# Fitting a helical minibinder to a lipocalin-like protein

The surface we are looking at is a patch of strands and neighbouring loops, where leucine, valine and proline side chains lie among exposed backbone groups and a few lysines. It belongs to a lipocalin-like domain-containing protein from Gemmatimonadota, and a 64-residue minibinder covered it with two of its three helices.

Target sequence, possibly one domain of the protein: MNVHRVASHAAAWCGVVALVGCAKADNKADSAAAVSAASTPATTTTAAATMPAPIALADVAGTWKVRAVPTSGSDTAATETTLTATSTTEGWSTKFANGLVVPQKVTVAGDSIVTESAAPYKSVRRKGVTVTTRGVYRKEGDKLVGTVTAHYTVKGPDSVVVLRSEATKQP

Starting binder: MREALEAIRENYELAARSPYGDYVYRFTRRQLLRETRDDPEGRRRALELIREFRRALEEAKAAQ

This is the structural model for those sequences.
Amino acid sequence: MNVHRVASHAAAWCGVVALVGCAKADNKADSAAAVSAASTPATTTTAAATMPAPIALADVAGTWKVRAVPTSGSDTAATETTLTATSTTEGWSTKFANGLVVPQKVTVAGDSIVTESAAPYKSVRRKGVTVTTRGVYRKEGDKLVGTVTAHYTVKGPDSVVVLRSEATKQP
Amino acid sequence: MREALEAIRENYELAARSPYGDYVYRFTRRQLLRETRDDPEGRRRALELIREFRRALEEAKAAQ
Repeated sequence: MNVHRVASHAAAWCGVVALVGCAKADNKADSAAAVSAASTPATTTTAAATMPAPIALADVAGTWKVRAVPTSGSDTAATETTLTATSTTEGWSTKFANGLVVPQKVTVAGDSIVTESAAPYKSVRRKGVTVTTRGVYRKEGDKLVGTVTAHYTVKGPDSVVVLRSEATKQP
Repeated sequence: MREALEAIRENYELAARSPYGDYVYRFTRRQLLRETRDDPEGRRRALELIREFRRALEEAKAAQ
């Protein structure tokens, strides 16, 4: 009976889990971490041990062929570019098929690389439209995988396009 | 090379007005000089674009 009140107290905690959108997300495992009460095993917070290591830019330096595909809409055409990556946050750029080179501002966010176009540029996909882009990539095997969000200087719902992006390192 | 020069011509004013215009200028200059190493006509056009871009930077700074 009182254990259920404790469970109800943990309901505030379960409320957070329900916020995750998985009413049954608390499949016991995270409860087990809470149960660590009996034995200290809150130390089962080995979850900290599973945190991904920060990405090392030295591991991604080189030239990458990038293929980006819109995630919605009827236009599924890929955009292929060349990403020049360095071992620092400086010197990154994207070269488009038309020869335009757009420097990229780079920061590291945990296991991810964030790239942002250094200036607005004319879109290759939407003739005459100015765009800026922001990409977030993580390393998966020998590839970089992530998304690019394109912000077009137009009004309406089509002003933002998300593309799935995949990069393969070139020799 | 002609296509790359046209792309840069369409874009350098946008870059010059941006907060990172100097950074884009340095990348663009390096690209143009590298890509026209064996192309005298391309080199001439590249040098013109480089001067135009630099001028646009100076004008954008003066307007600020």

Every structure and binding effect here was computed, not measured. Each variant was built on the parent sequence, meaning the best design up to that point, and compared with it. The target residues we will meet are all numbered 90 or above, and lower numbers belong to the binder.

## 1. A15Y+F27W+Q31M

We begin with A15Y+F27W+Q31M. In helix 1, A15 grazed target A119. In helix 2, F27 lay against target G91, W92, S93 and P103, while Q31 touched V101 and hydrogen-bonded to the G99 backbone.

This form was predicted to perform far worse than the parent sequence, with no reliable binding arrangement. The two larger rings may have crowded the interface, but we cannot apportion blame.

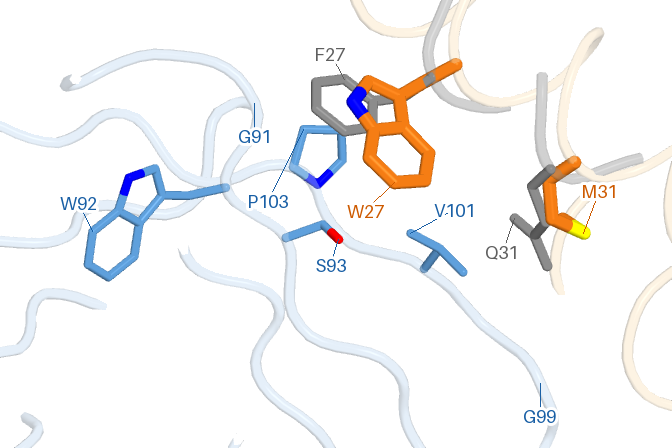
F27W and Q31M by target G91, W92, S93, G99, V101 and P103, with old side chains gray, new ones orange and target residues blue. Only one of the repeated predictions is pictured each time, with dashes for its possible hydrogen bonds; some don't hold up in repeat predictions, and the text doesn't count them.

## 2. N11G

The edit N11G removed a helix 1 side chain that nestled among target L100, Y121 and K122 and hydrogen-bonded to the K122 backbone.

With this edit, predicted binding was far poorer, and the binder's placement became uncertain. Glycine offers neither that packing nor a side-chain hydrogen bond, and it tends to destabilize helices.

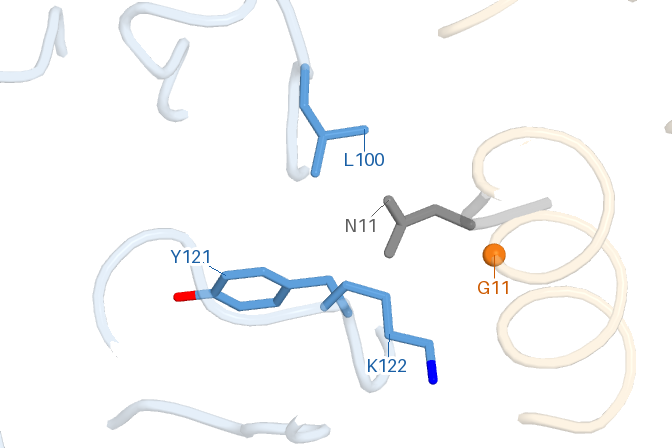
N11G, overlaid on the parent's pose, beside target L100, Y121 and K122.

## 3. A4S+V24M+F27L

Next came A4S+V24M+F27L. A4, early in helix 1, touched target G99 and shared a backbone hydrogen bond with N98. V24 and F27 both leaned on target P103.

The modelled grip was greatly loosened, leaving no trustworthy contacts. Losing an aromatic face against proline could have mattered, though any of the edits might be responsible.

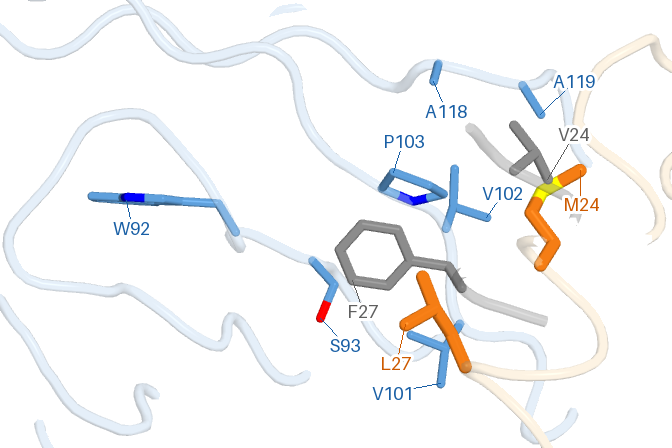
F27L and V24M near target W92, S93, V101, V102, P103, A118 and A119.

## 4. A4S

Here A4S stood alone, adding a hydroxyl to the alanine beside target N98 and G99.

This form was computed to perform far worse than the parent sequence and found no dependable position. Serine favors helices less than alanine does, but the contacts gave no explanation. In this background, the edit alone was enough for a setback like the previous one.

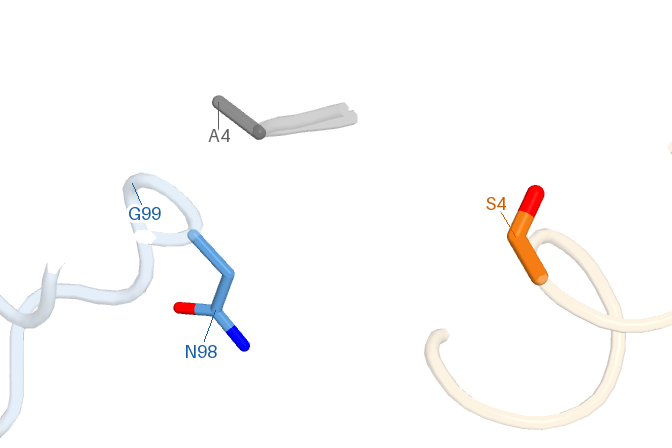
A4S, overlaid on the parent's pose, next to target N98 and G99.

## 5. Y23E

Y23E put an acid in helix 2, where tyrosine had touched target P103 and hydrogen-bonded to the G91 backbone.

Binding was expected to be comparable. The glutamate still touched P103 and formed a salt bridge with target K105, but it also approached the like charge of E90. Gains and losses plausibly cancelled, and the tyrosine stayed.

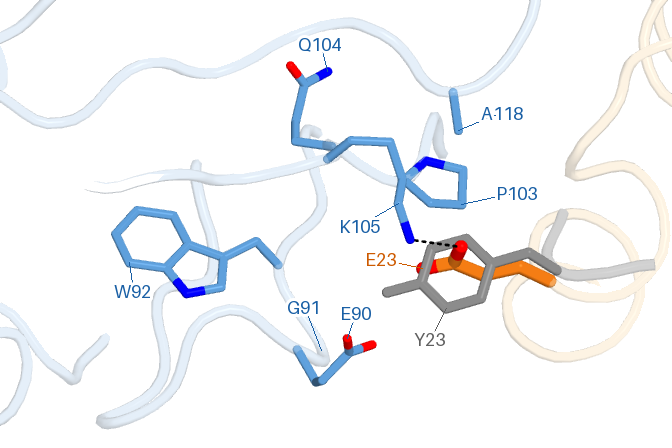
Y23E among target E90, G91, W92, P103, Q104, K105 and A118.

## 6. Q31I

Q31I replaced the glutamine that touched target V101 and hydrogen-bonded to the G99 backbone.

The predicted grip weakened sharply, with no credible placement. Isoleucine cannot make that bond, and being shorter and branched near the backbone, it may have lacked the reach to compensate through packing.

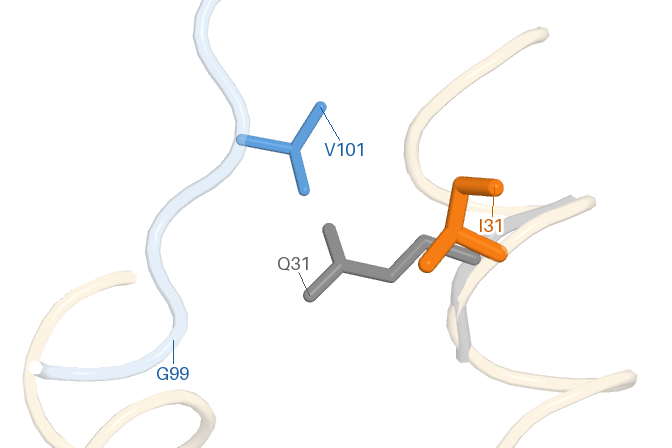
Q31I, overlaid on the parent's pose, facing target G99 and V101.

## 7. I8E+Q31W

I8E+Q31W changed that same glutamine along with helix 1's I8, which only brushed target L100.

This form was predicted to fare far worse than the parent sequence, and its docking was unresolved. A charge beside leucine or a bulky ring beside V101 could each be unwelcome.

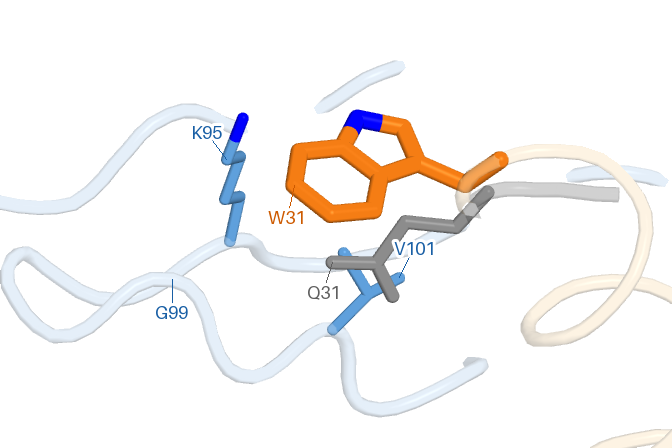
Q31W, overlaid on the parent's pose, near target K95, G99 and V101.

## 8. F27Y

F27Y added a hydroxyl to the ring resting against target G91, W92, S93 and P103.

Computed binding was far poorer, without a convincing complex. Perhaps the site had no room or partner for the hydroxyl. Tryptophan and leucine had also appeared in much weaker predictions, though alongside other edits, so a close fit to phenylalanine seemed plausible.

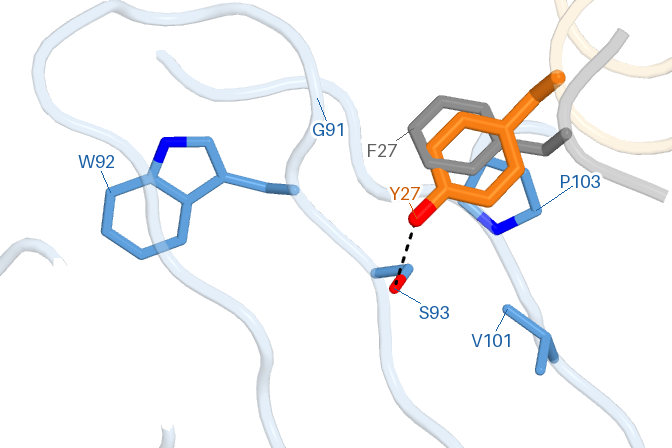
F27Y against target G91, W92, S93, V101 and P103.

## 9. E10D+E35S

E10D+E35S altered two acids. E10 in helix 1 just reached target K122, and E35 in helix 2 formed a salt bridge with K95.

The modelled hold was much looser. D10 had a backbone hydrogen bond with K122, while S35 made no lasting contact. The missing salt bridge might have contributed in this background, as might two residues less suited to helices.

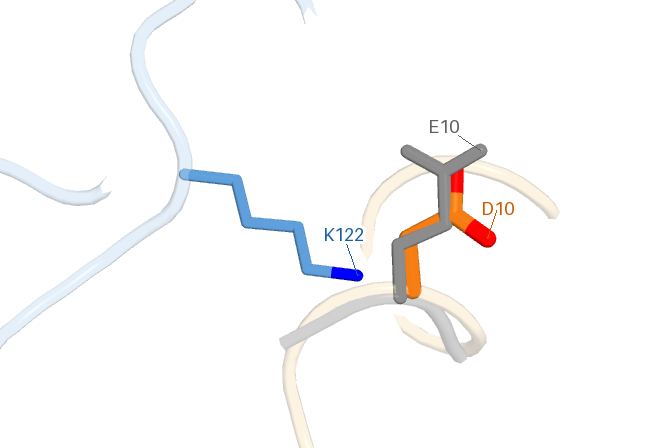
E10D beside target K122.

## 10. A15V

A15V enlarged the alanine that lightly touched target A119.

This form was expected to perform far worse than the parent sequence, and no firm placement emerged. So light a contact explained little. With tyrosine also present in a poorly rated variant, one inference is that this spot needed a small, helix-friendly residue.

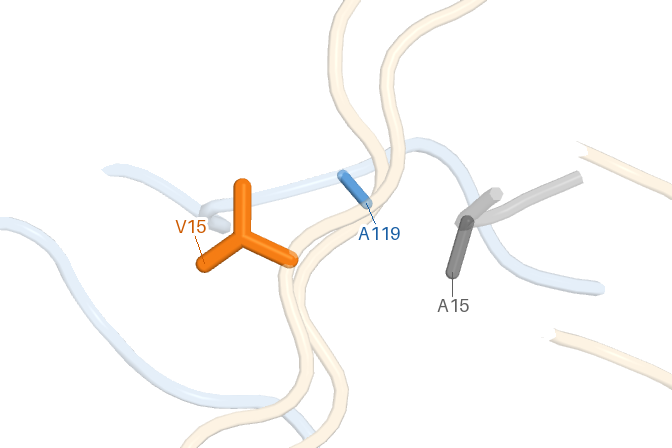
A15V, overlaid on the parent's pose, beside target A119.

## 11. A4V+E35N

A4V+E35N changed both the alanine against target N98 and G99 and the glutamate paired with K95.

Predicted binding was far poorer, and the contacts could not be trusted. Valine may have been too bulky so near the target's backbone, but its effect could not be separated from that of E35N.

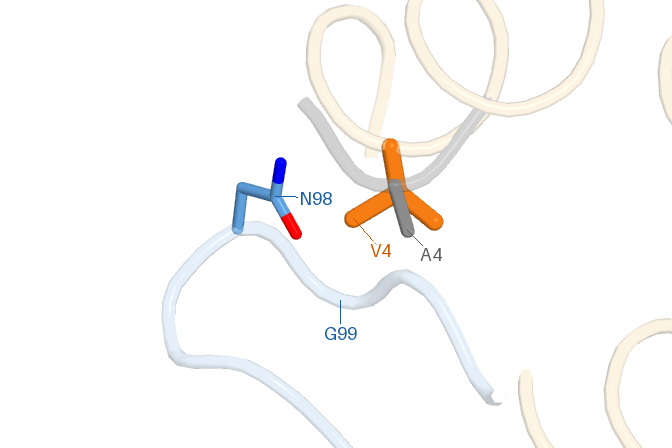
A4V, overlaid on the parent's pose, by target N98 and G99.

## 12. A4S+Q31M

A4S+Q31M edited two neighbours of target G99: the alanine that touched it and bonded to N98, and the glutamine that bonded to its backbone and touched V101.

The predicted grip tightened, and this variant became the parent sequence. S4 now hydrogen-bonded to the G99 backbone, while M31 lay against V101. Binder V24 gained contact with A118, whereas the E3–N98 and Y20–A118 contacts and the E35–K95 salt bridge disappeared.

Remember that A4S alone had been predicted to do much harm. Serine may have taken over bonding to G99 once glutamine vacated the role, with flexible methionine suiting the nonpolar valine. Q31M was never tried alone, so the credit belonged to the pair.

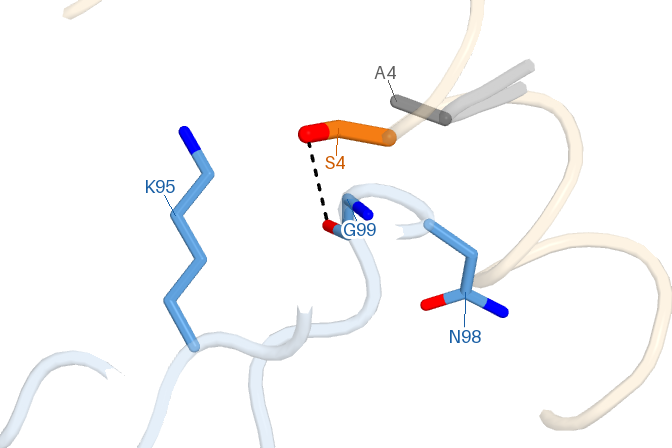
A4S near target K95, N98 and G99.

## 13. Y12I+V24Y+E58R

In Y12I+V24Y+E58R, only V24 had a steady hold on the target, at P103 and A118. Y12 in helix 1 and E58 in helix 3 had none.

This form was computed to outperform the parent sequence, and all three edits were carried forward. Y24 spanned target P103, A118 and A119, while I12 and R58 stayed off the interface. Binder S18 gained a hydrogen bond to the A118 backbone, Y20 regained contact with A118, and Y23 left A118 and bonded to the G91 backbone. The ring's broader coverage was the likeliest cause, though no variant isolated it.

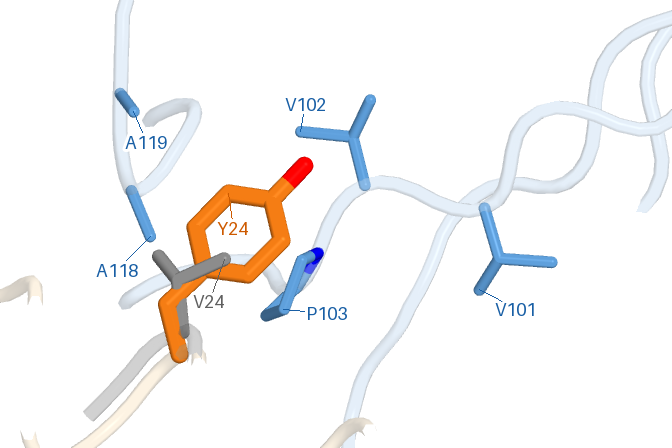
V24Y by target V101, V102, P103, A118 and A119.

## 14. L14I

L14I moved the branch point of a helix 1 side chain seated against target P120, Y121 and T130.

Binding was expected to be far poorer. I14 kept P120 and reached K122, but lost Y121 and T130. Binder Y23 gained contact with A118 and Y24 bonded to the V101 backbone, yet the S18–A118 and Y23–G91 hydrogen bonds and the N11–K122 packing vanished. Leucine's shape apparently helped seat the whole binder.

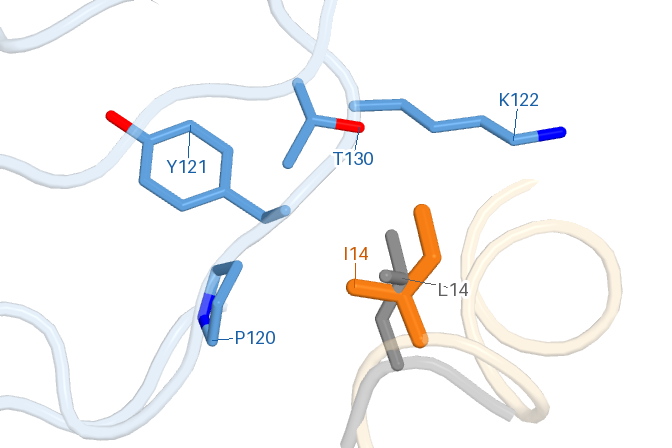
L14I among target P120, Y121, K122 and T130.

## 15. T28I

T28I changed a helix 2 threonine that made no consistent contact with the target.

The modelled grip tightened, and the edit joined the parent sequence. I28 reached target V101, which binder M31 also touched. Trading a hydroxyl for a longer hydrocarbon branch probably extended this nonpolar patch.

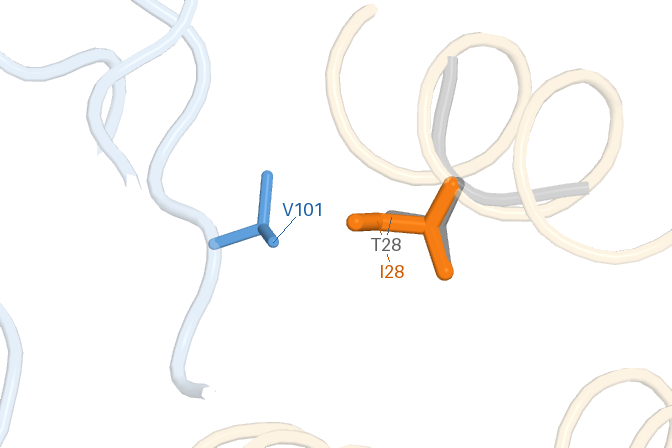
T28I next to target V101.

## 16. E3Q+Y24F

E3Q+Y24F neutralized a helix 1 glutamate that skimmed target N98 and removed the hydroxyl from the ring covering P103, A118 and A119.

This form was predicted to perform worse than the parent sequence. Q3 touched target N98 and hydrogen-bonded to the A97 and N98 backbones. F24 kept P103 and A119 but exchanged A118 for V102, and binder Y23 gained contact with P103. The ring's shift may have been costly, but these contacts did not clearly explain the decline.

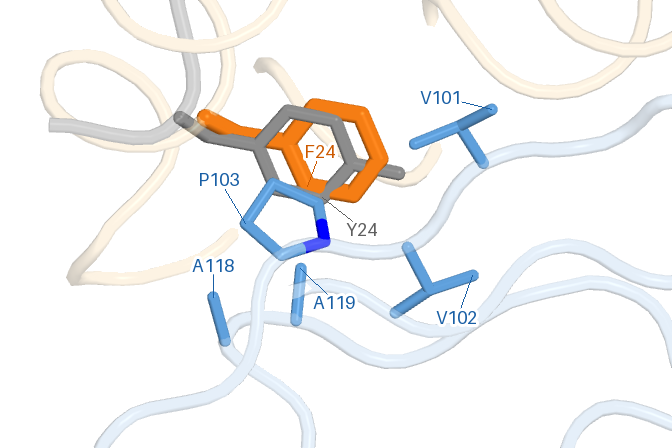
Y24F by target V101, V102, P103, A118 and A119.

## What this target wants

The best design overall was variant 15, carrying A4S+Y12I+V24Y+T28I+Q31M+E58R. It was predicted to bind far better than the start, with a confidently modelled interface.

Its sequence was: MRESLEAIRENIELAARSPYGDYYYRFIRRMLLRETRDDPEGRRRALELIREFRRALREAKAAQ

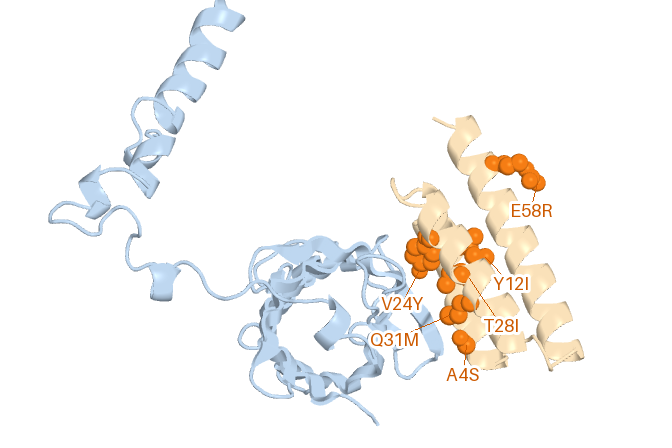
The final complex, with the target pale blue, the binder pale orange and side chains that differ from the start as orange spheres.

The predictions favored well-fitted nonpolar packing bordered by hydrogen bonds to the target's backbone. On helix 1, that meant a small polar S4 at target G99, paired with M31 on helix 2, an amide at N11 reaching K122, and leucine at 14 against P120, Y121 and T130. In the loop, S18 and Y20 met target A118. On helix 2, they favored aromatic Y24 and F27 around target P103, and aliphatic I28 and M31 on V101. Position 23 accepted tyrosine or, in the starting background, glutamate.

They argued against glycine at 11, a hydroxyl on the ring at 27, serine at 4 on its own, and branching near the backbone at 14, 15 or 31. Position 28 welcomed just such a branched residue, so hydrophobicity was predicted to pay where its shape fitted the surface.